# Substitutions in an antibody Fv directed at a Micromonosporaceae secreted protein

Target, a secreted protein from Micromonosporaceae (possibly a single domain of it): MSGMRRLAYAAATTLLALGGTAIATTPAQAAPPGCWYGDGHYQQAGGFITGYRYWFCEDGNDIPLSVSVQRYLSPGVYETVASGSGEATYYCGGTAYNVYRTTGTSDFAILCS

Starting Fv: VH: EVQLVESGPGLVQPSQSLSITCTVSGFSLENQKIHWVRQSPGKGLEWLGVIGGSGKAFYNAAFISRLSITKDNSKSQVFFKMNSLQPNDTAVYYCDRMGPPFHDQGYWGQGTLVTVSA VL: DVLMTQSPLSLPVSLGDQASISCRSSQTLLDSDGNNRLEWYLQKPGQSPKLLIYKMSNRDYGVPDRFSGSGSGTDFTLKISRVEAEDLGVYYCFQRYKAPFTFGGGTKLEIK

This is the structural model for those sequences.
């Protein structure tokens, strides 16, 4: 677990330096009052990738937004591998090196196929 | 009585990880947002991230590559972990429950000083 | 990110003076409900910051009425009508409009 995570992070750092750029995909609608837009992801090499996307609200009633996990295929071309409301999880079928993004986030590299 | 108390290591060596536990009392974490802020002489107050009632965290982009915030509602604890510390990460670290309009008063912990040796 | 610029950096006063502290944001803080998501904090030496003003002009519970906040969109002011000794410390503005949330650089209110 720790060794695979370290390798994935090193590879991710290299690929980020080479230049995937996330375009922030803040929803076109204005935020509901007292809420702000937030997105992110978390993952485990060889296991899963989860993206999440919400209006985060001060009253604690966060509003889920559409989110997907996308695999990079070529410049400007991604395939959706998971989607959902509020969060989406892709379960890795193997440990081959790939580049992913989640809605609103920058590209990252991970041992996940 | 609402309280937040940070517990951290004090001294950290360069390149190592920082772990801080925020223990809360007087309210349930189940539907509350807990924010993390640090204060340093060089950079002042910096918002680091927040964990919501659902357990999802949102991070300041400047820290996202090395920061993880998690929690355990049953223990009333929030866990802050930051990797790859450098001397300029020396700061007082706070957890807080921000105040109005959602709460009648904002509550900050007293903070914990973390020193990263030069 | 939303940049928050405070002025002055230091504000020497005599007790009883009126004090005025400015904060400017790099974009509007006006939310869709008509509220400006701007807060003011006071940090006294050795203490955590304490909330004074939320939503630009609302005093937090227990905050004396000599404190008032005002502004529009991107320009905000905290005024203290008669400075008392317990008002001394560093004042921070803080935007809660857009993550990452950001603080101003601080204004130190001190006795000249």
């Amino acid at each position: 677990m720790s060794g695979m995570r370290r390798l994935a992070y090193a590879a991710a750092t290299t690929l980020l330096a080479l230049g995937g750029t996330a375009i922030a995909t803040t929803p076109a609608q204005a935020a509901p009052p007292g809420c702000w837009y937030g997105d992110g992801h978390y993952q485990q090499a060889g296991g899963f990738i989860t993206g999440y996307r919400y209006w985060f609200c001060e009253d604690g009633n966060d509003i889920p937004l559409s989110v997907s996990v996308q695999r990079y295929l070529s410049p400007g071309v991604y395939e959706t591998v998971a989607s959902g409301s509020g969060e989406a999880t892709y379960y890795c079928g193997g440990t081959a090196y790939n580049v992913y993004r989640t809605t609103g986030t920058s590209d990252f590299a991970i041992l996940c196929s | 009585e609402v309280q937040l108390v940070e517990s951290g290591p004090g001294l950290v060596q360069p390149s190592q990880s920082l772990s801080i536990t925020c223990t809360v009392s007087g309210f349930s974490l189940e539907n509350q947002k807990i924010h993390w802020v640090r204060q340093s002489p060089g950079k002042g107050l910096e918002w680091l991230g927040v964990i919501g009632g659902s357990g999802k965290a949102f991070y300041n982009a400047a820290f996202i590559s090395r920061l993880s915030i998690t929690k355990d509602n049953s223990k009333s604890q929030v866990f802050f972990k930051m990797n790859s510390l450098q001397p300029n990460d020396t700061a007082v670290y706070y957890c807080d429950r921000m105040g109005p309009p959602f709460h009648d008063q904002g509550y900050w912990g007293q903070g914990t000083l973390v020193t990263v040796s030069a | 990110d939303v940049l928050m610029t405070q002025s002055p950096l230091s504000l020497p006063v005599s007790l009883g003076d009126q004090a005025s502290i400015s904060c400017r944001s790099s974009q509007t803080l006006l939310d869709s409900d008509g509220n400006n998501r701007l807060e003011w904090y006071l940090q006294k030496p050795g203490q955590s910051p304490k909330l004074l003003i939320y939503k630009m002009s609302n005093r937090d519970y227990g905050v004396p009425d000599r404190f008032s906040g005002s502004g529009s969109g991107t320009d905000f002011t905290l005024k203290i009508s008669r400075v008392e000794a317990e008002d001394l410390g560093v004042y921070y503005c803080f935007q809660r409009y857009k993550a990452p949330f950001t603080f101003g650089g601080g204004t130190k209110l001190e006795i000249k």

The site consists of β-strands and adjoining loops, where aromatic target residues (W36, Y42, Y52, Y54, F56) lie among acidic ones (D39, E58, D59, D62, E87). In the starting model, CDR-H2 meets the strands, CDR-H3 lies against target E58 and D59, and CDR-L1 meets the target loop from A31 to G34. CDR-H1 and CDR-L3 both pack against target W36.

None of these binders has been made or assayed, so all structures and binding effects are computed predictions. Numbering is sequential along each chain and does not follow an antibody scheme. Each variant is built from and compared with the reference, the best design up to that point.

## CDR-H2 and CDR-H3 at the strands and the acidic loop

Following heavy-chain A57P+P100N, the complex shows improved predicted binding. In CDR-H2, P57 keeps the backbone hydrogen bond that alanine makes to target Y52 and also packs against that residue. In CDR-H3, N100 grazes target E58, whereas proline has no steady contact.

The pose shifts, so that heavy-chain K56 reaches target Y54 and light-chain R37 forms a salt bridge with target E58, which heavy-chain F102 leaves. The gain may come from these new contacts, but cannot be assigned to either substitution alone. Both are carried forward.

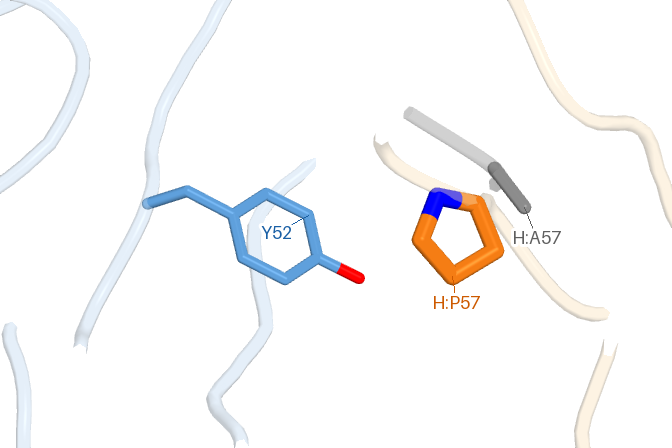
Heavy-chain A57P beside target Y52, with the old side chain in gray, the new one in orange and the target residue in blue. The close-ups each come from a single predicted structure, whose polar contacts are dashed; the description keeps to bonds found in a majority of the models.

What heavy-chain V50A+P57R is predicted to do to binding is weaken it severely. In the reference, these CDR-H2 positions supply a marginal contact with target W36 and the backbone hydrogen bond to target Y52, respectively. The variant cannot be placed reliably on the target, so its contacts are unknown. Alanine may leave a cavity, or the long, charged arginine may fit poorly where proline sits, but the two effects are not separated. The reference stands.

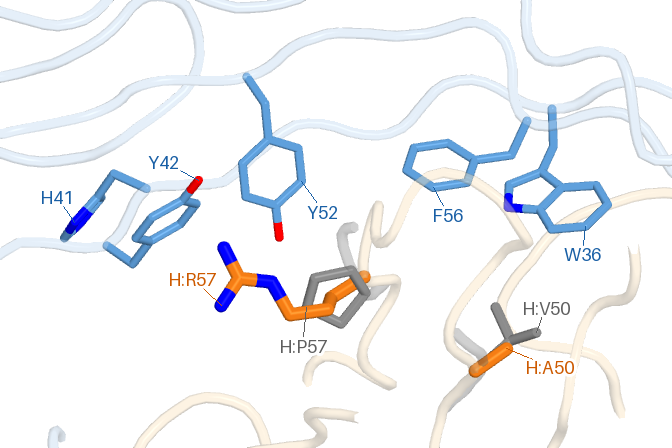
Heavy-chain V50A+P57R superimposed on the reference pose, with target W36, H41, Y42, Y52 and F56.

Heavy-chain F102Q renders the Fv a more potent binder in the prediction. This CDR-H3 phenylalanine has no steady target contact in the reference, and glutamine only brushes target D59. Heavy-chain N100 gains packing against D59, while heavy-chain P57 loses its packing against target Y52. A polar amide may suit this acidic edge better than an unengaged hydrophobic ring, although the contacts explain little. Q102 is retained.

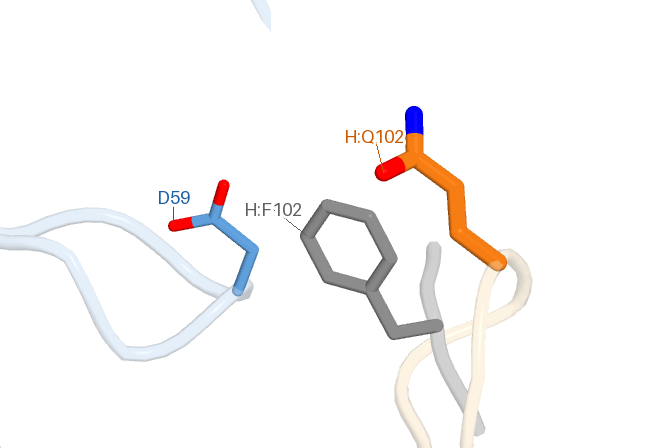
Heavy-chain F102Q near target D59, with the earlier binder superimposed on the variant's pose.

As a result of heavy-chain F58I, predicted affinity increases. Phenylalanine at this CDR-H2 position rests against target G38 and F56, and isoleucine keeps both while adding target W36 and D39. Heavy-chain V50 also settles against W36, though heavy-chain K33 and N100 lose packing against target C57 and D59, respectively. A compact, branched side chain plausibly fits the strand surface around the glycine better than a rigid ring. I58 joins the reference.

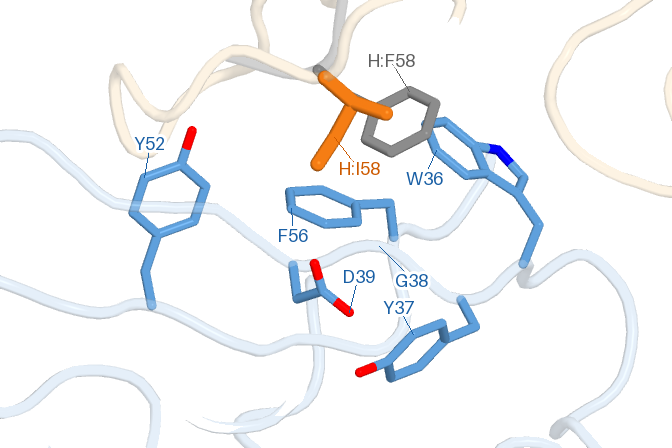
Heavy-chain F58I with target W36, Y37, G38, D39, Y52 and F56.

## The target's tyrosine cluster and the rim of the site

Following heavy-chain K56Y + light-chain Y97L, the modelled complex shows improved binding. Heavy-chain K56 lies against target Y52 and F56 and forms a salt bridge with target E87. Tyrosine instead packs with target Y42, Y52 and Y54 and hydrogen-bonds to E87. In CDR-L3, leucine grazes target C35 and W36, much as tyrosine grazes W36.

Heavy-chain V50 and I58 lose their packing against W36, and light-chain D31 loses its hydrogen bond to the backbone of target G34. Aromatic packing may outweigh these losses and that of the salt bridge, but the light-chain substitution could also contribute. Both are kept.

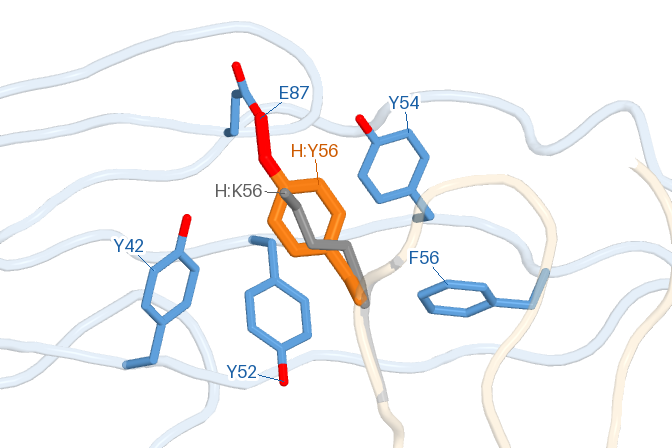
Heavy-chain K56Y with target Y42, Y52, Y54, F56 and E87.

What heavy-chain N31R does to predicted binding is leave it essentially as is. The CDR-H1 asparagine makes glancing contact with target G60, whereas arginine hydrogen-bonds to target N61. A bond at the rim may earn little, because it competes with water and restrains a flexible side chain. The substitution is not adopted.

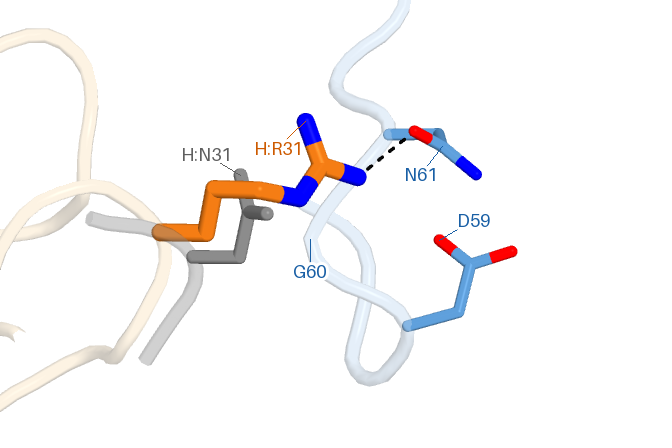
Heavy-chain N31R beside target D59, G60 and N61.

Heavy-chain S54K is predicted to render the Fv more potent at binding the target. Serine at this CDR-H2 position only skims target F56 and D62, while lysine packs against target Y54 in a shifted pose. Its long aliphatic stem probably provides reach that serine lacks. The positive charge may also suit the acidic surroundings, though no new salt bridge appears. K54 is carried forward.

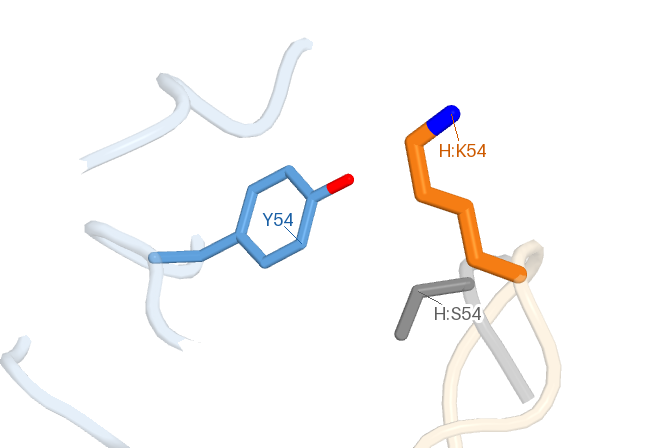
Heavy-chain S54K beside target Y54, with the earlier binder superimposed on the variant's pose.

With heavy-chain P101A, computed affinity holds about level. Neither residue makes a steady target contact from this CDR-H3 position, and the result suggests that the loop does not depend on the rigidity of proline here. The reference keeps P101.

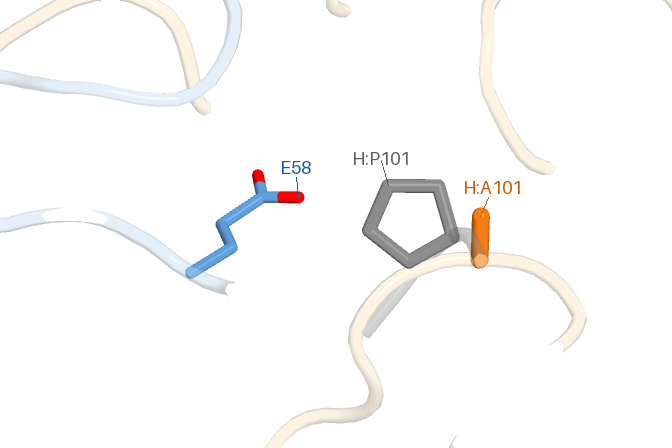
Heavy-chain P101A with target E58.

Following light-chain D33N, the complex shows essentially unchanged predicted binding. Both versions of this CDR-L1 residue rest against target P33. They are similar in size and their partner is uncharged, which may explain why removing the charge matters little. The reference keeps D33.

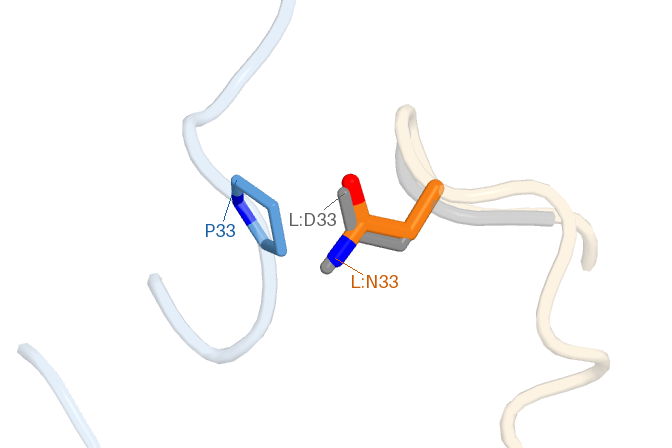
Light-chain D33N beside target P33.

The predicted effect of heavy-chain Y56R + light-chain D33N on binding is to weaken it. Arginine keeps contact with target Y42 and Y52, adds target F56 and forms a salt bridge with target E87. However, neither it nor heavy-chain K54 now packs against target Y54. Light-chain N33 still meets target P33.

Since D33N alone is about neutral, Y56R is the likely cause. The salt bridge apparently does not make up for removing a ring from the tyrosine cluster. Neither substitution is kept.

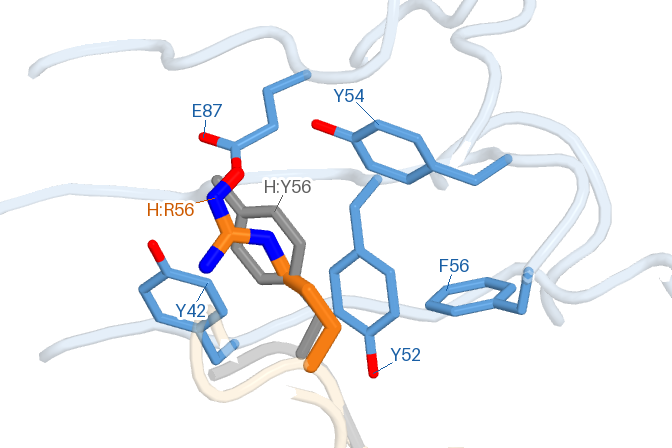
Heavy-chain Y56R with target Y42, Y52, Y54, F56 and E87.

## CDR-L3 and CDR-H1 around target W36

Light-chain F101V renders the modelled Fv less potent at binding the target. Valine still contacts target W36 from CDR-L3, but the pose shifts. Heavy-chain K33 trades packing against W36 for packing against target C57 and E58, and heavy-chain H35 moves against W36. Heavy-chain I58 loses target D39, and light-chain S32 loses its hydrogen bond to the backbone of target A31. The smaller side chain seems to maintain its contact at the expense of the wider fit. F101 stays.

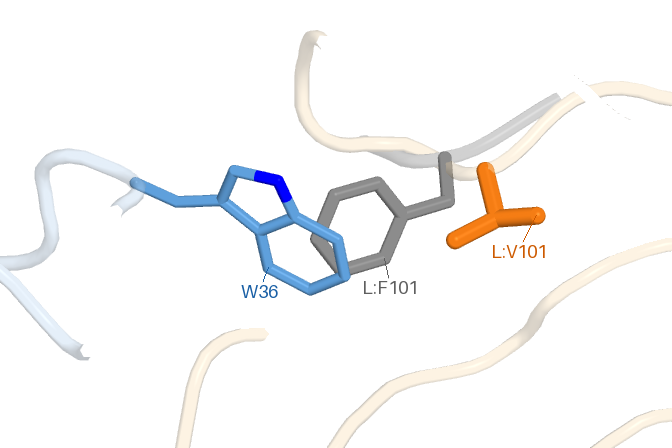
Light-chain F101V beside target W36.

As a result of heavy-chain K33Y + light-chain R96K, predicted affinity decreases. In CDR-H1, tyrosine preserves the packing against target W36 and F56 and the hydrogen bond to the backbone of target C57, but the salt bridge to target D62 becomes a hydrogen bond. In CDR-L3, arginine packs and pairs its charge with target E58, which the shorter lysine scarcely reaches.

The pose shifts, with heavy-chain K54 gaining contact with D62 and heavy-chain Y56 losing target E87. The loss of salt bridges is a plausible cause, although the share of each substitution is unknown. The reference is unchanged.

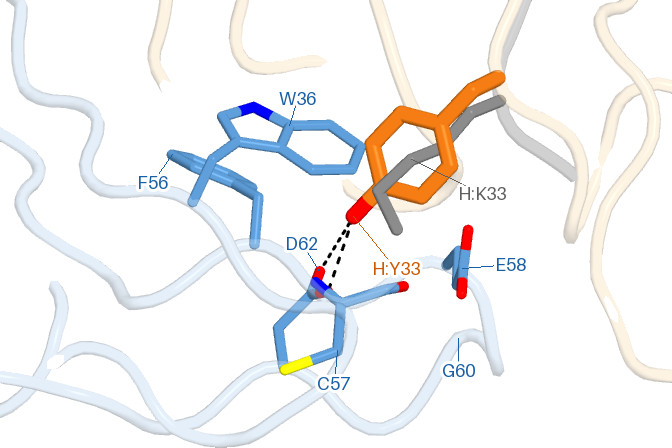
Heavy-chain K33Y with target W36, F56, C57, E58, G60 and D62.

Following light-chain F101L, the complex shows impaired binding in the prediction. Leucine only grazes target W36, where phenylalanine packs against it, and heavy-chain K33 again loses its packing on that tryptophan. Together with the valine variant, this suggests that hydrophobicity is insufficient here and that the size or flat face of the ring matters. F101 is retained.

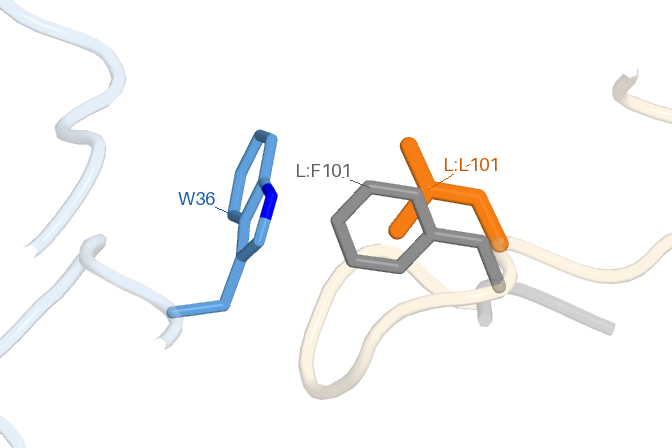
Light-chain F101L beside target W36.

## Heavy-chain loops and the CDR-L1 edge

What heavy-chain P101R does to computed binding is leave it about the same. The pose shifts, but arginine, like proline and alanine, finds no steady partner on the target. Adding positive charge near an acidic site thus appears insufficient in itself. The reference keeps P101.

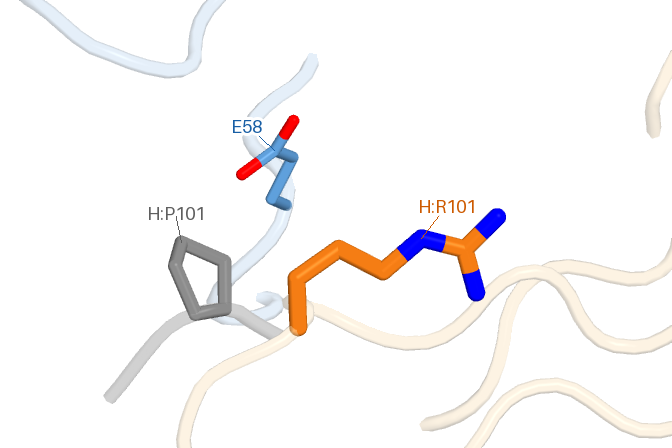
Heavy-chain P101R with target E58.

Heavy-chain K33Y+P57V is expected to render the Fv a less potent binder. Y33 again keeps the contacts with target W36, F56 and C57 while replacing the salt bridge to target D62 with a hydrogen bond. V57 preserves the backbone hydrogen bond to target Y52. In the shifted pose, heavy-chain K54 loses target Y54 and heavy-chain Y56 loses target E87.

Both variants containing K33Y fare worse, which suggests a preference for lysine, but neither isolates that substitution. The reference stands.

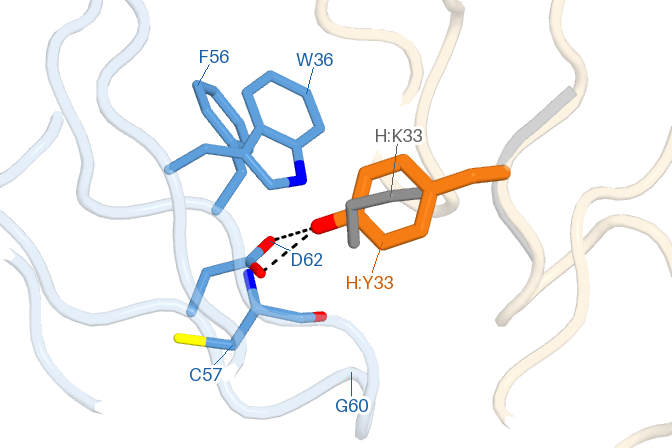
Heavy-chain K33Y with target W36, F56, C57, G60 and D62.

With heavy-chain Y56W + light-chain D33S, predicted affinity roughly holds. Tryptophan retains target Y52, Y54 and E87, and exchanges target Y42 for T50 and F56. Heavy-chain K54 switches from packing against Y54 to hydrogen bonding with it. Light-chain S33 rests on target P33 as aspartate does. The tyrosine cluster appears to accept either aromatic residue, although opposing effects of the two substitutions cannot be excluded. Neither is adopted.

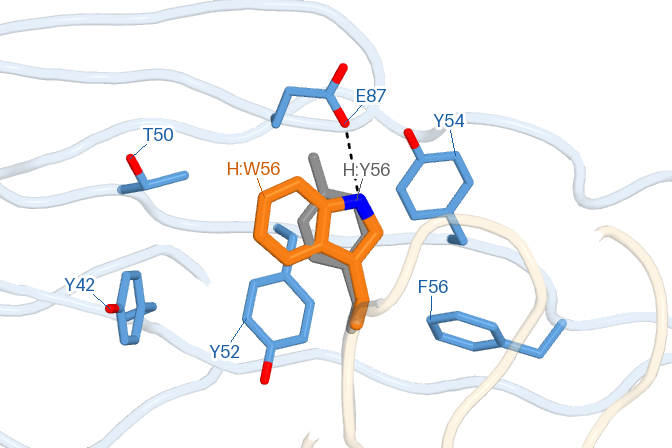
Heavy-chain Y56W with target Y42, T50, Y52, Y54, F56 and E87.

## The complete interface

The best design carries heavy-chain S54K+K56Y+A57P+F58I+P100N+F102Q and light-chain Y97L. It is predicted to bind far better than the starting Fv, and its interface is modelled with confidence.

Final Fv: VH: EVQLVESGPGLVQPSQSLSITCTVSGFSLENQKIHWVRQSPGKGLEWLGVIGGKGYPIYNAAFISRLSITKDNSKSQVFFKMNSLQPNDTAVYYCDRMGNPQHDQGYWGQGTLVTVSA VL: DVLMTQSPLSLPVSLGDQASISCRSSQTLLDSDGNNRLEWYLQKPGQSPKLLIYKMSNRDYGVPDRFSGSGSGTDFTLKISRVEAEDLGVYYCFQRLKAPFTFGGGTKLEIK

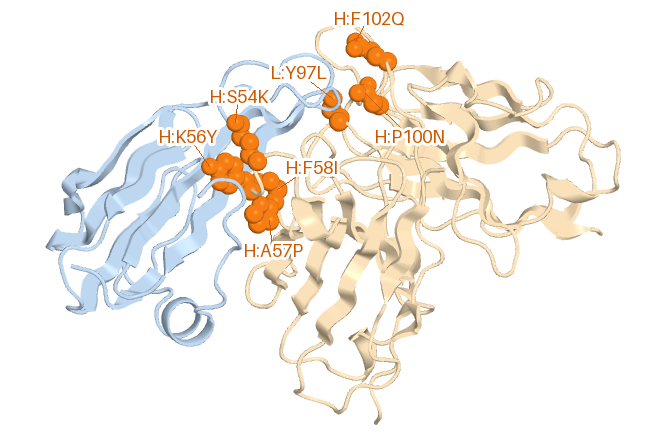
The final complex, with the target in pale blue, the binder in pale orange and side chains that differ from the start as orange spheres.

Along the target's strands, the predictions favor close packing by CDR-H2. This means an aromatic residue at heavy-chain 56 among the target tyrosines, lysine at heavy-chain 54 against target Y54, and isoleucine at heavy-chain 58 over target G38, D39 and F56. Heavy-chain P57 supplies a backbone hydrogen bond to target Y52. Target W36 is best served by phenylalanine at light-chain 101, alongside light-chain A99 and heavy-chain K33 and V50.

The favored design also pairs charges at specific points: heavy-chain K33 with target D62, and light-chain R37 and R96 with target E58. At the edge, polar glutamine is preferred to phenylalanine at heavy-chain 102, while heavy-chain 31 and 101 and light-chain 33 tolerate the substitutions tried without clear benefit.

The predictions disfavor smaller aliphatic residues at light-chain 101 and trading the ring at heavy-chain 56 for a salt bridge. On the evidence of paired substitutions only, they also argue against giving up the salt bridges to target D62 and E58, and most strongly against combining alanine at heavy-chain 50 with arginine at heavy-chain 57.